An arginine in a surface loop, offering both a positive charge and a long flank to lie against, is the most distinctive residue of this site on a polyubiquitin-like protein from Protostomia. The binder is a nanobody. Nothing here has been assayed: all structures and effects on binding are a model's predictions.

Target sequence: MNIFIFFTLVLLITKNADSMQIFVESQTGEIITLQVHPADTIESVKQQIQNEKGIPADQQKMIHRGYPLEDSLTLVDYNIKEESTLYLKN

Starting nanobody: QVQLAESGGGLVQAGGSLRLSCAASGRDSDFDLMGWFRQAPGKERDFVAGILIKIGRTYYADSVKGRFTITRDNYKNTLYLQMDSLKPEDTAVYYCKGSDERGPSYDDIDVWGQGTLVTVSS

Computed backbone of the complex, before any changes:
Amino acid sequence: MNIFIFFTLVLLITKNADSMQIFVESQTGEIITLQVHPADTIESVKQQIQNEKGIPADQQKMIHRGYPLEDSLTLVDYNIKEESTLYLKN
Amino acid sequence: QVQLAESGGGLVQAGGSLRLSCAASGRDSDFDLMGWFRQAPGKERDFVAGILIKIGRTYYADSVKGRFTITRDNYKNTLYLQMDSLKPEDTAVYYCKGSDERGPSYDDIDVWGQGTLVTVSS
């Protein structure tokens, strides 16, 4: 039995179990699709958008349900779930 | 059905204080996020303060940080906004909002109160 192959397969299964897809709508109406984890901070989501779209994270204002989101809090703190749409002001 | 009712608005001189209350009533009044918003004449409704109910975390717009305090009485199901060091720029109709995220297939709950007027004179 190849222990390395088994260990690698278990890691791949556990990595994908908790990730989720969310959407970020920009002011121009562009939809950004992100693969995230519920424990990700708002700051880390902003950094992901900066990496993908070049928008500086410190210029991003994330809005959900009309509320601005705090950088240090997580997606799960806000009860943000699979297929949720966030609004980006920049 | 859930209803929110604000009270405590009025006329106050600059430097004064007011406390706003928002009573939640009806079925399914268990929000996961509550907050205060305000609308000055000719402007859009702006965020003032919020509280994440499950973890008790509060946060504020920069313009009110250090002057306003949001609190919630879980027992009375009432949200408060203590407003200190009031300025004429704080003059607005203040609205309470309650929100609960149900997921994409069931309607999210967003409930607004009718508003209470705060006027700050110089």

Numbering is sequential along each chain, with no antibody scheme, and every residue named from 64 to 84 is the target's. The arginine, Arg65, forms salt bridges with Glu101, Asp108 and Asp110 of the binder's CDR3 loop. Nearby, target Tyr67 lies among binder Leu33, Phe37, Phe47 and Lys97, while CDR2 covers Leu73 and the helical Asp77 and Tyr78. This starting design is the current lead.

The first design, L52R/D100T, ranks worse. Binder Leu52 rests against target Leu73, Asp77 and Tyr78, whereas arginine only grazes the latter two, and Thr100 loses a backbone hydrogen bond to Arg65. Binder Asp32 and Tyr59 also lose hydrogen bonds. Either mutation could be responsible, and neither is kept.

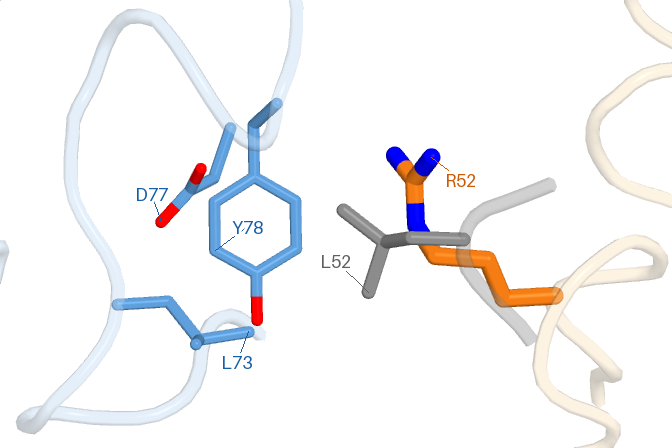
L52R beside target Leu73, Asp77 and Tyr78, with the old side chain gray, the new one orange and target residues blue. Each close-up shows one of several predicted models, with close polar atoms joined by dashes; a bond that most other predictions lack is treated as absent in the text.

L33M/L52K ranks far lower than the current lead. The model cannot place this binder reliably, so there are no new contacts to examine. The two leucines normally cover target Tyr67 and the patch around Tyr78. Both designs with a positive charge at position 52 fall behind, which suggests a preference for a nonpolar side chain, although neither tests it alone.

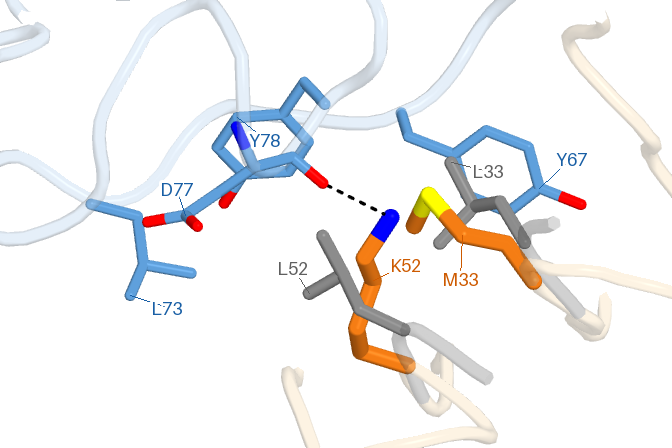
L33M and L52K with target Tyr67, Leu73, Asp77 and Tyr78.

With I55N/I109E, the ranking is about the same. Binder Asn55 hydrogen-bonds to target Asp77 where isoleucine leaned against it, and Glu109 gives up a backbone bond to Arg65. Elsewhere, binder Asp32 gains a salt bridge to Arg65 while Glu101 loses its bonds to His64 and Ser84. Gains and losses appear to cancel, and the current lead stays.

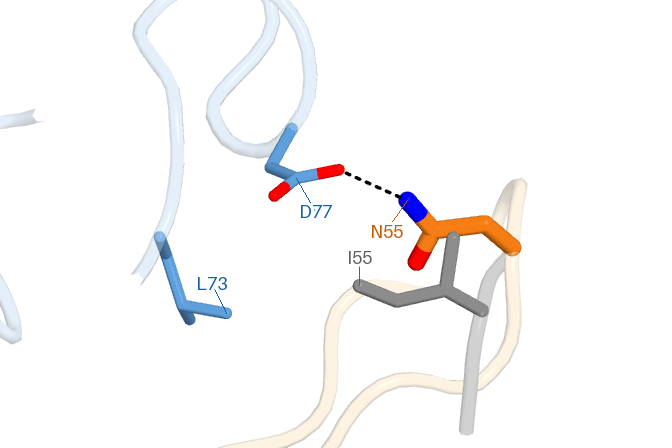
I55N near target Leu73 and Asp77.

S99N also ranks level with the current lead. Binder Ser99 only brushes target Arg65 and Tyr67, while the longer asparagine hydrogen-bonds to both. However, neighbouring Asp100 and Glu101 lose bonds to Arg65 and His64 respectively, so the loop seems to pay for its new contacts with old ones. The mutation is set aside.

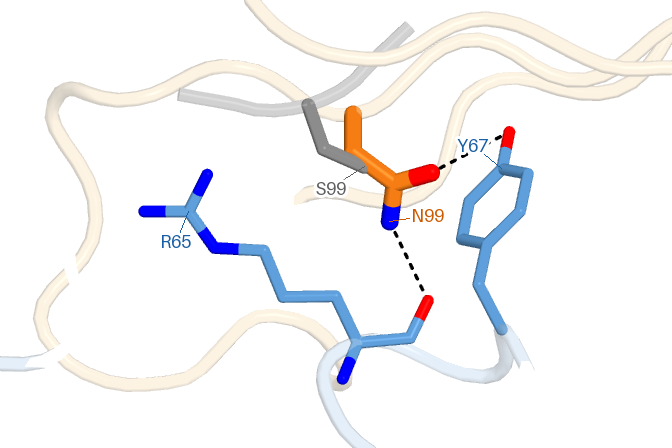
S99N with target Arg65 and Tyr67.

D32N/Y106G ranks better and becomes the current lead. Binder Asp32 hydrogen-bonds to target Asn79; Asn32 instead lies against that residue and bonds to the backbone of Tyr78. An amide can donate a hydrogen bond as a carboxylate cannot, which may suit this spot. Position 106 has no lasting contact before or after, but glycine could alter the shape of CDR3, so the credit cannot be assigned.

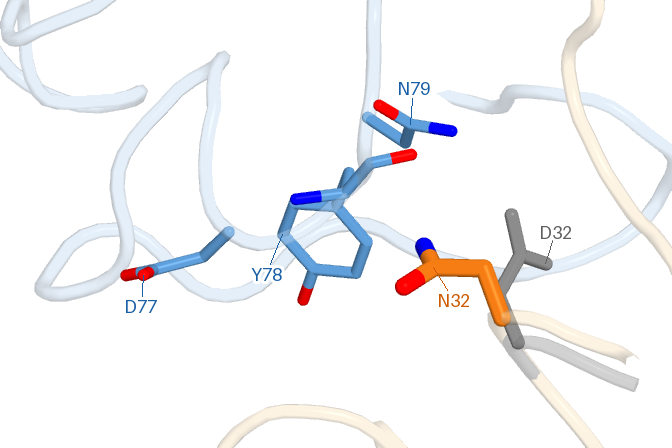
D32N beside target Asp77, Tyr78 and Asn79.

The Y59F/D110Y design is far less likely to bind, by the model, and is dropped. Without its hydroxyl, binder residue 59 no longer hydrogen-bonds to the backbone of target Pro68. Tyr110 still touches Arg65 but cannot replace the aspartate's salt bridge, and Asn32 loses its bond to Tyr78. Losing polar anchors in separate parts of the site plausibly explains the large fall.

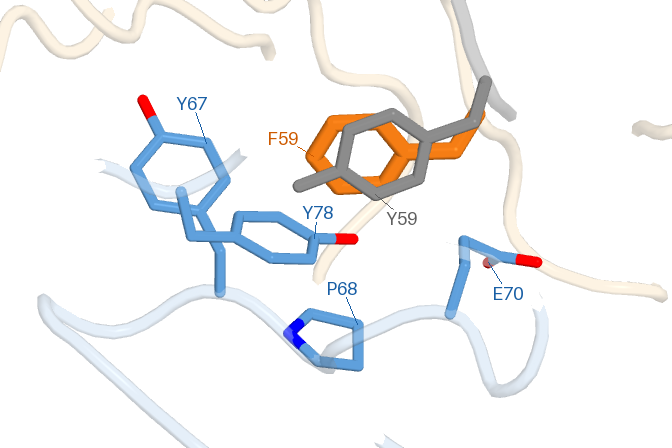
Y59F among target Tyr67, Pro68, Glu70 and Tyr78.

S99T leaves the ranking essentially unchanged. Threonine, larger by a methyl group, settles against target Arg65, which serine scarcely reaches. The added contact apparently counts for little, and the current lead keeps Ser99.

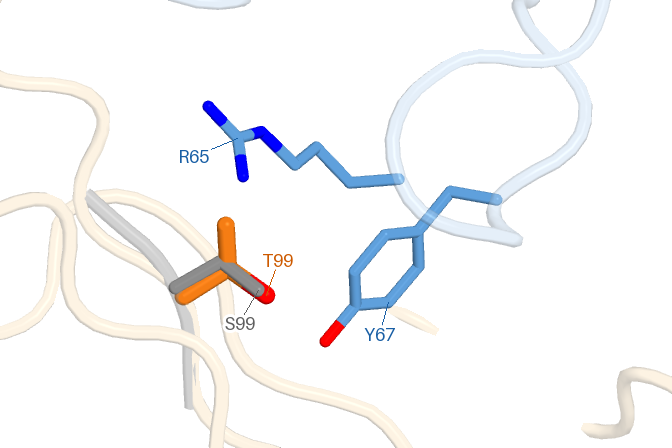
S99T next to target Arg65 and Tyr67.

S29L/D100L ranks lower and is discarded. Binder position 29 makes no persistent contact in either form. Asp100 in the current lead hydrogen-bonds to target Asn79, whereas leucine offers only a backbone bond to Arg65. Binder Glu101 also loses its salt bridge to Arg65 and its bond to Ser84, so a disturbed polar network is a likely cause.

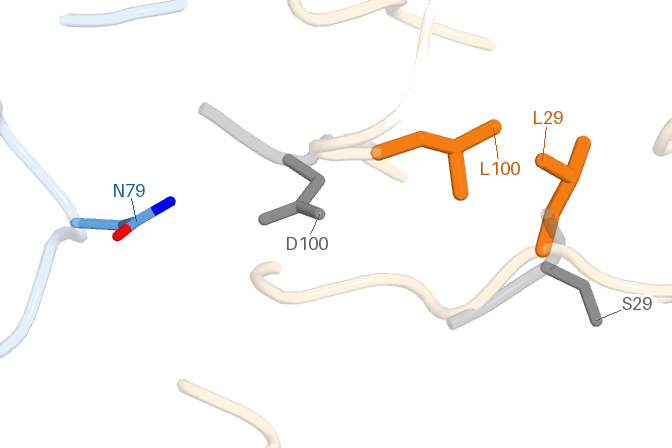
S29L and D100L, shown with target Asn79.

E101D ranks higher and joins D32N/Y106G in the current lead. Aspartate preserves the hydrogen bonds to target His64 and Ser84, the salt bridge to Arg65 and the backbone bond to Asn79, while giving up glutamate's packing against Asn79 and Lys81. Binder Pro104 now meets target Glu83. A side chain shorter by one methylene may hold the same partners with less flexibility to lose.

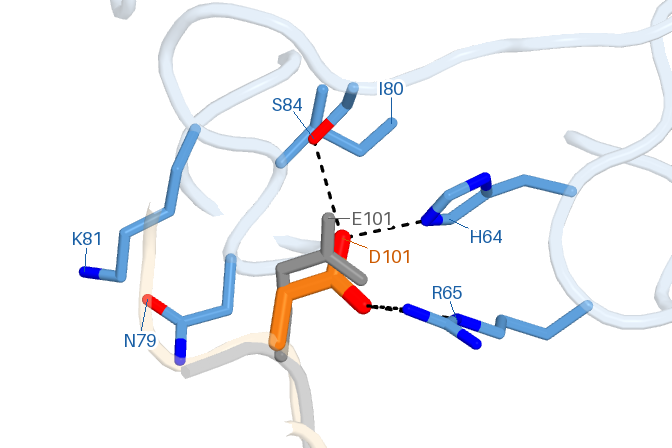
E101D amid target His64, Arg65, Asn79, Lys81 and Ser84.

N32V/K97Y ranks far worse and is not kept. No dependable bound structure emerges, leaving only the old contacts as a guide. Binder Asn32 bonds to the backbone of target Asp77 and Tyr78, and Lys97 bonds to the backbone of Arg65 while lying along Tyr67. Valine's side chain cannot hydrogen-bond, and tyrosine may fit poorly in place of a slender lysine; either could unseat the binder.

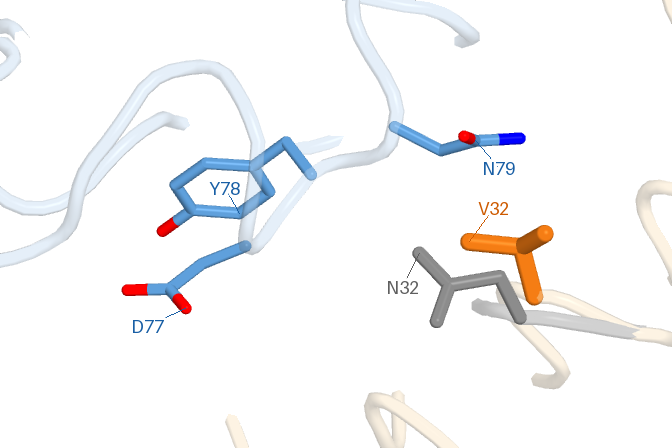
N32V near target Asp77, Tyr78 and Asn79.

L33Q makes the binder less likely to bind, by the model, so leucine stays. Glutamine still touches target Tyr67, but surrounding hydrogen bonds disappear: binder Asn32 to Asp77, Gly35 to Tyr67 and Tyr59 to Pro68. This single mutation suggests that a nonpolar fit against the aromatic ring helps align the polar contacts around it.

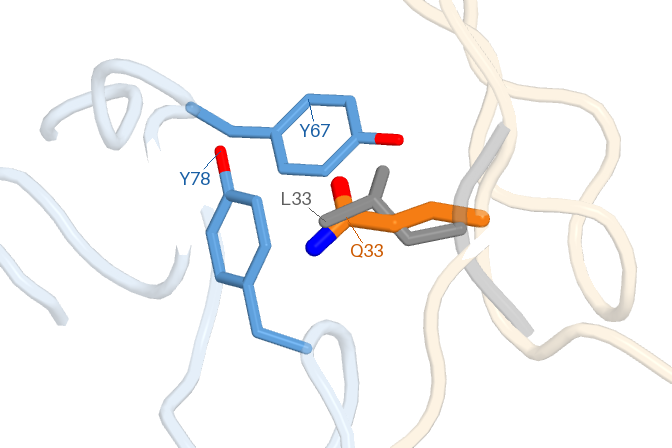
L33Q with target Tyr67 and Tyr78.

K54Y/S99D ranks far lower than the current lead and is dropped. Binder Asp99 gains a salt bridge to target Arg65 and a hydrogen bond to Tyr67, while Tyr54 loses lysine's faint contact with Asn79. These local changes do not explain the fall. The cost may lie elsewhere, since binder Asn32 and Asp100 lose their hydrogen bonds to the stretch from Asp77 to Asn79.

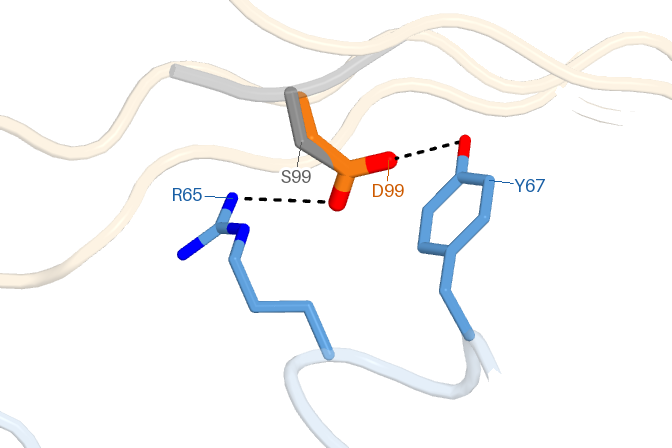
S99D beside target Arg65 and Tyr67.

D101N ranks worse. Asparagine keeps the bond to target His64 and adds contact with Asn79, but the salt bridge to Arg65 becomes an ordinary hydrogen bond and the bond to Ser84 vanishes. Because the two side chains are nearly the same size, the comparison points to the value of the negative charge. Asp101 is retained.

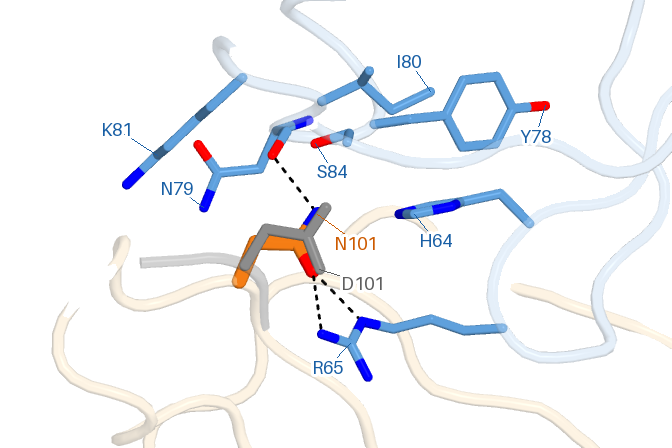
D101N among target His64, Arg65, Asn79 and Ser84.

Y59L/D101N likewise ranks lower, leaving the current lead in place. Binder Asn101 again lacks the salt bridge, and Leu59 touches target Glu70 but loses both the packing and the hydrogen bond at Pro68. Since D101N alone ranks worse, the separate cost of Y59L is uncertain.

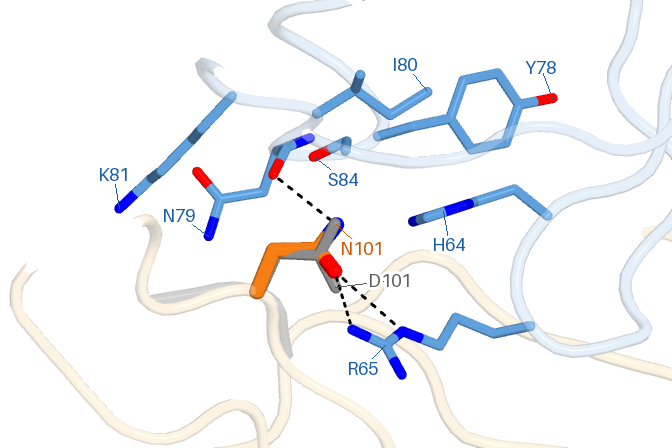
D101N in the Y59L/D101N design, with target His64, Arg65, Asn79 and Ser84.

D30N makes no appreciable difference to the ranking and is not adopted. Neither side chain at this CDR1 position engages the target steadily. The acid-to-amide exchange that is costly at position 101 seems harmless where the charge has no partner.

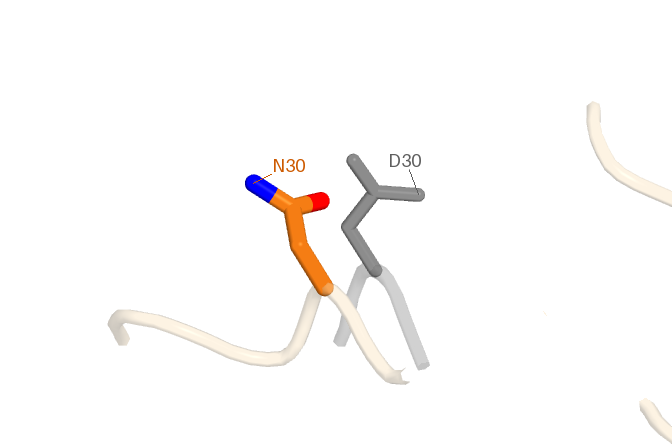
D30N, with no target residue close enough to be drawn.

M34W/R57H is more likely to bind, by the model, and becomes the current lead. Binder His57 replaces arginine's salt bridge to target Glu70 with a hydrogen bond and stays against Leu73. Trp34, like methionine, only skims Tyr67. Around them, binder Leu33 reaches Tyr78, Leu52 regains Asp77 and Lys54 bonds to Asn79, although Asn32 loses its bond to Tyr78 and Asp101 its backbone bond to Asn79. The benefit may come from a reseating of CDR1 and CDR2, caused by either mutation or both.

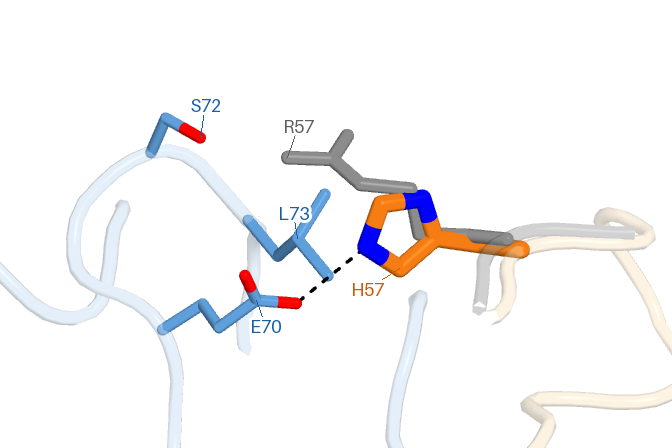
R57H beside target Glu70, Ser72 and Leu73.

The best design overall is therefore D32N/M34W/R57H/E101D/Y106G. It ranks far better than the start, and its interface is predicted with confidence.

Final nanobody: QVQLAESGGGLVQAGGSLRLSCAASGRDSDFNLWGWFRQAPGKERDFVAGILIKIGHTYYADSVKGRFTITRDNYKNTLYLQMDSLKPEDTAVYYCKGSDDRGPSGDDIDVWGQGTLVTVSS

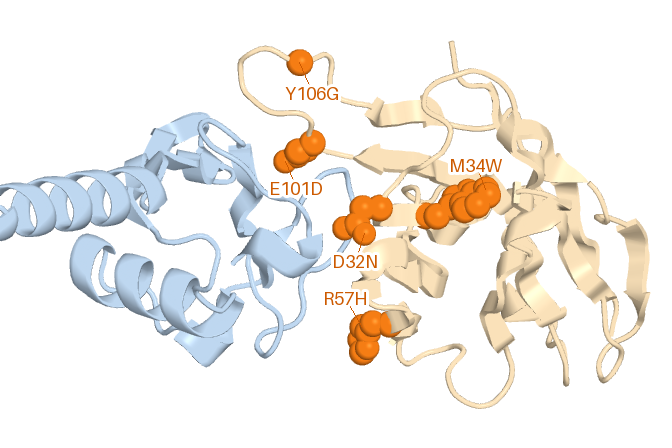
The whole final complex, with the target pale blue, the binder pale orange and side chains that differ from the start as orange spheres.

Against this target, the predictions favor an acidic CDR3 around Arg65, with salt bridges from binder Asp101, Asp108 and Asp110. The evidence is clearest at position 101, which also reaches His64 and Ser84, and where aspartate outranks both glutamate and asparagine. Target Tyr67 appears to suit nonpolar neighbours: binder Leu33, preferred over glutamine, together with framework Phe37 and Phe47, which are untested.

Paired mutations give more tentative support to leucine at binder position 52 against the target helix, histidine at 57 beside Glu70 and Leu73, and aspartate at 100 for Asn79. They also point to side chains that hydrogen-bond to the target backbone, namely Asn32, Tyr59 and Lys97. The predictions argue against neutralizing position 101, making 33 polar and, probably, placing a positive charge at 52. Extra contacts from position 99 bring no gain in the designs tried, so a new bond is best judged by what it does to those already in place.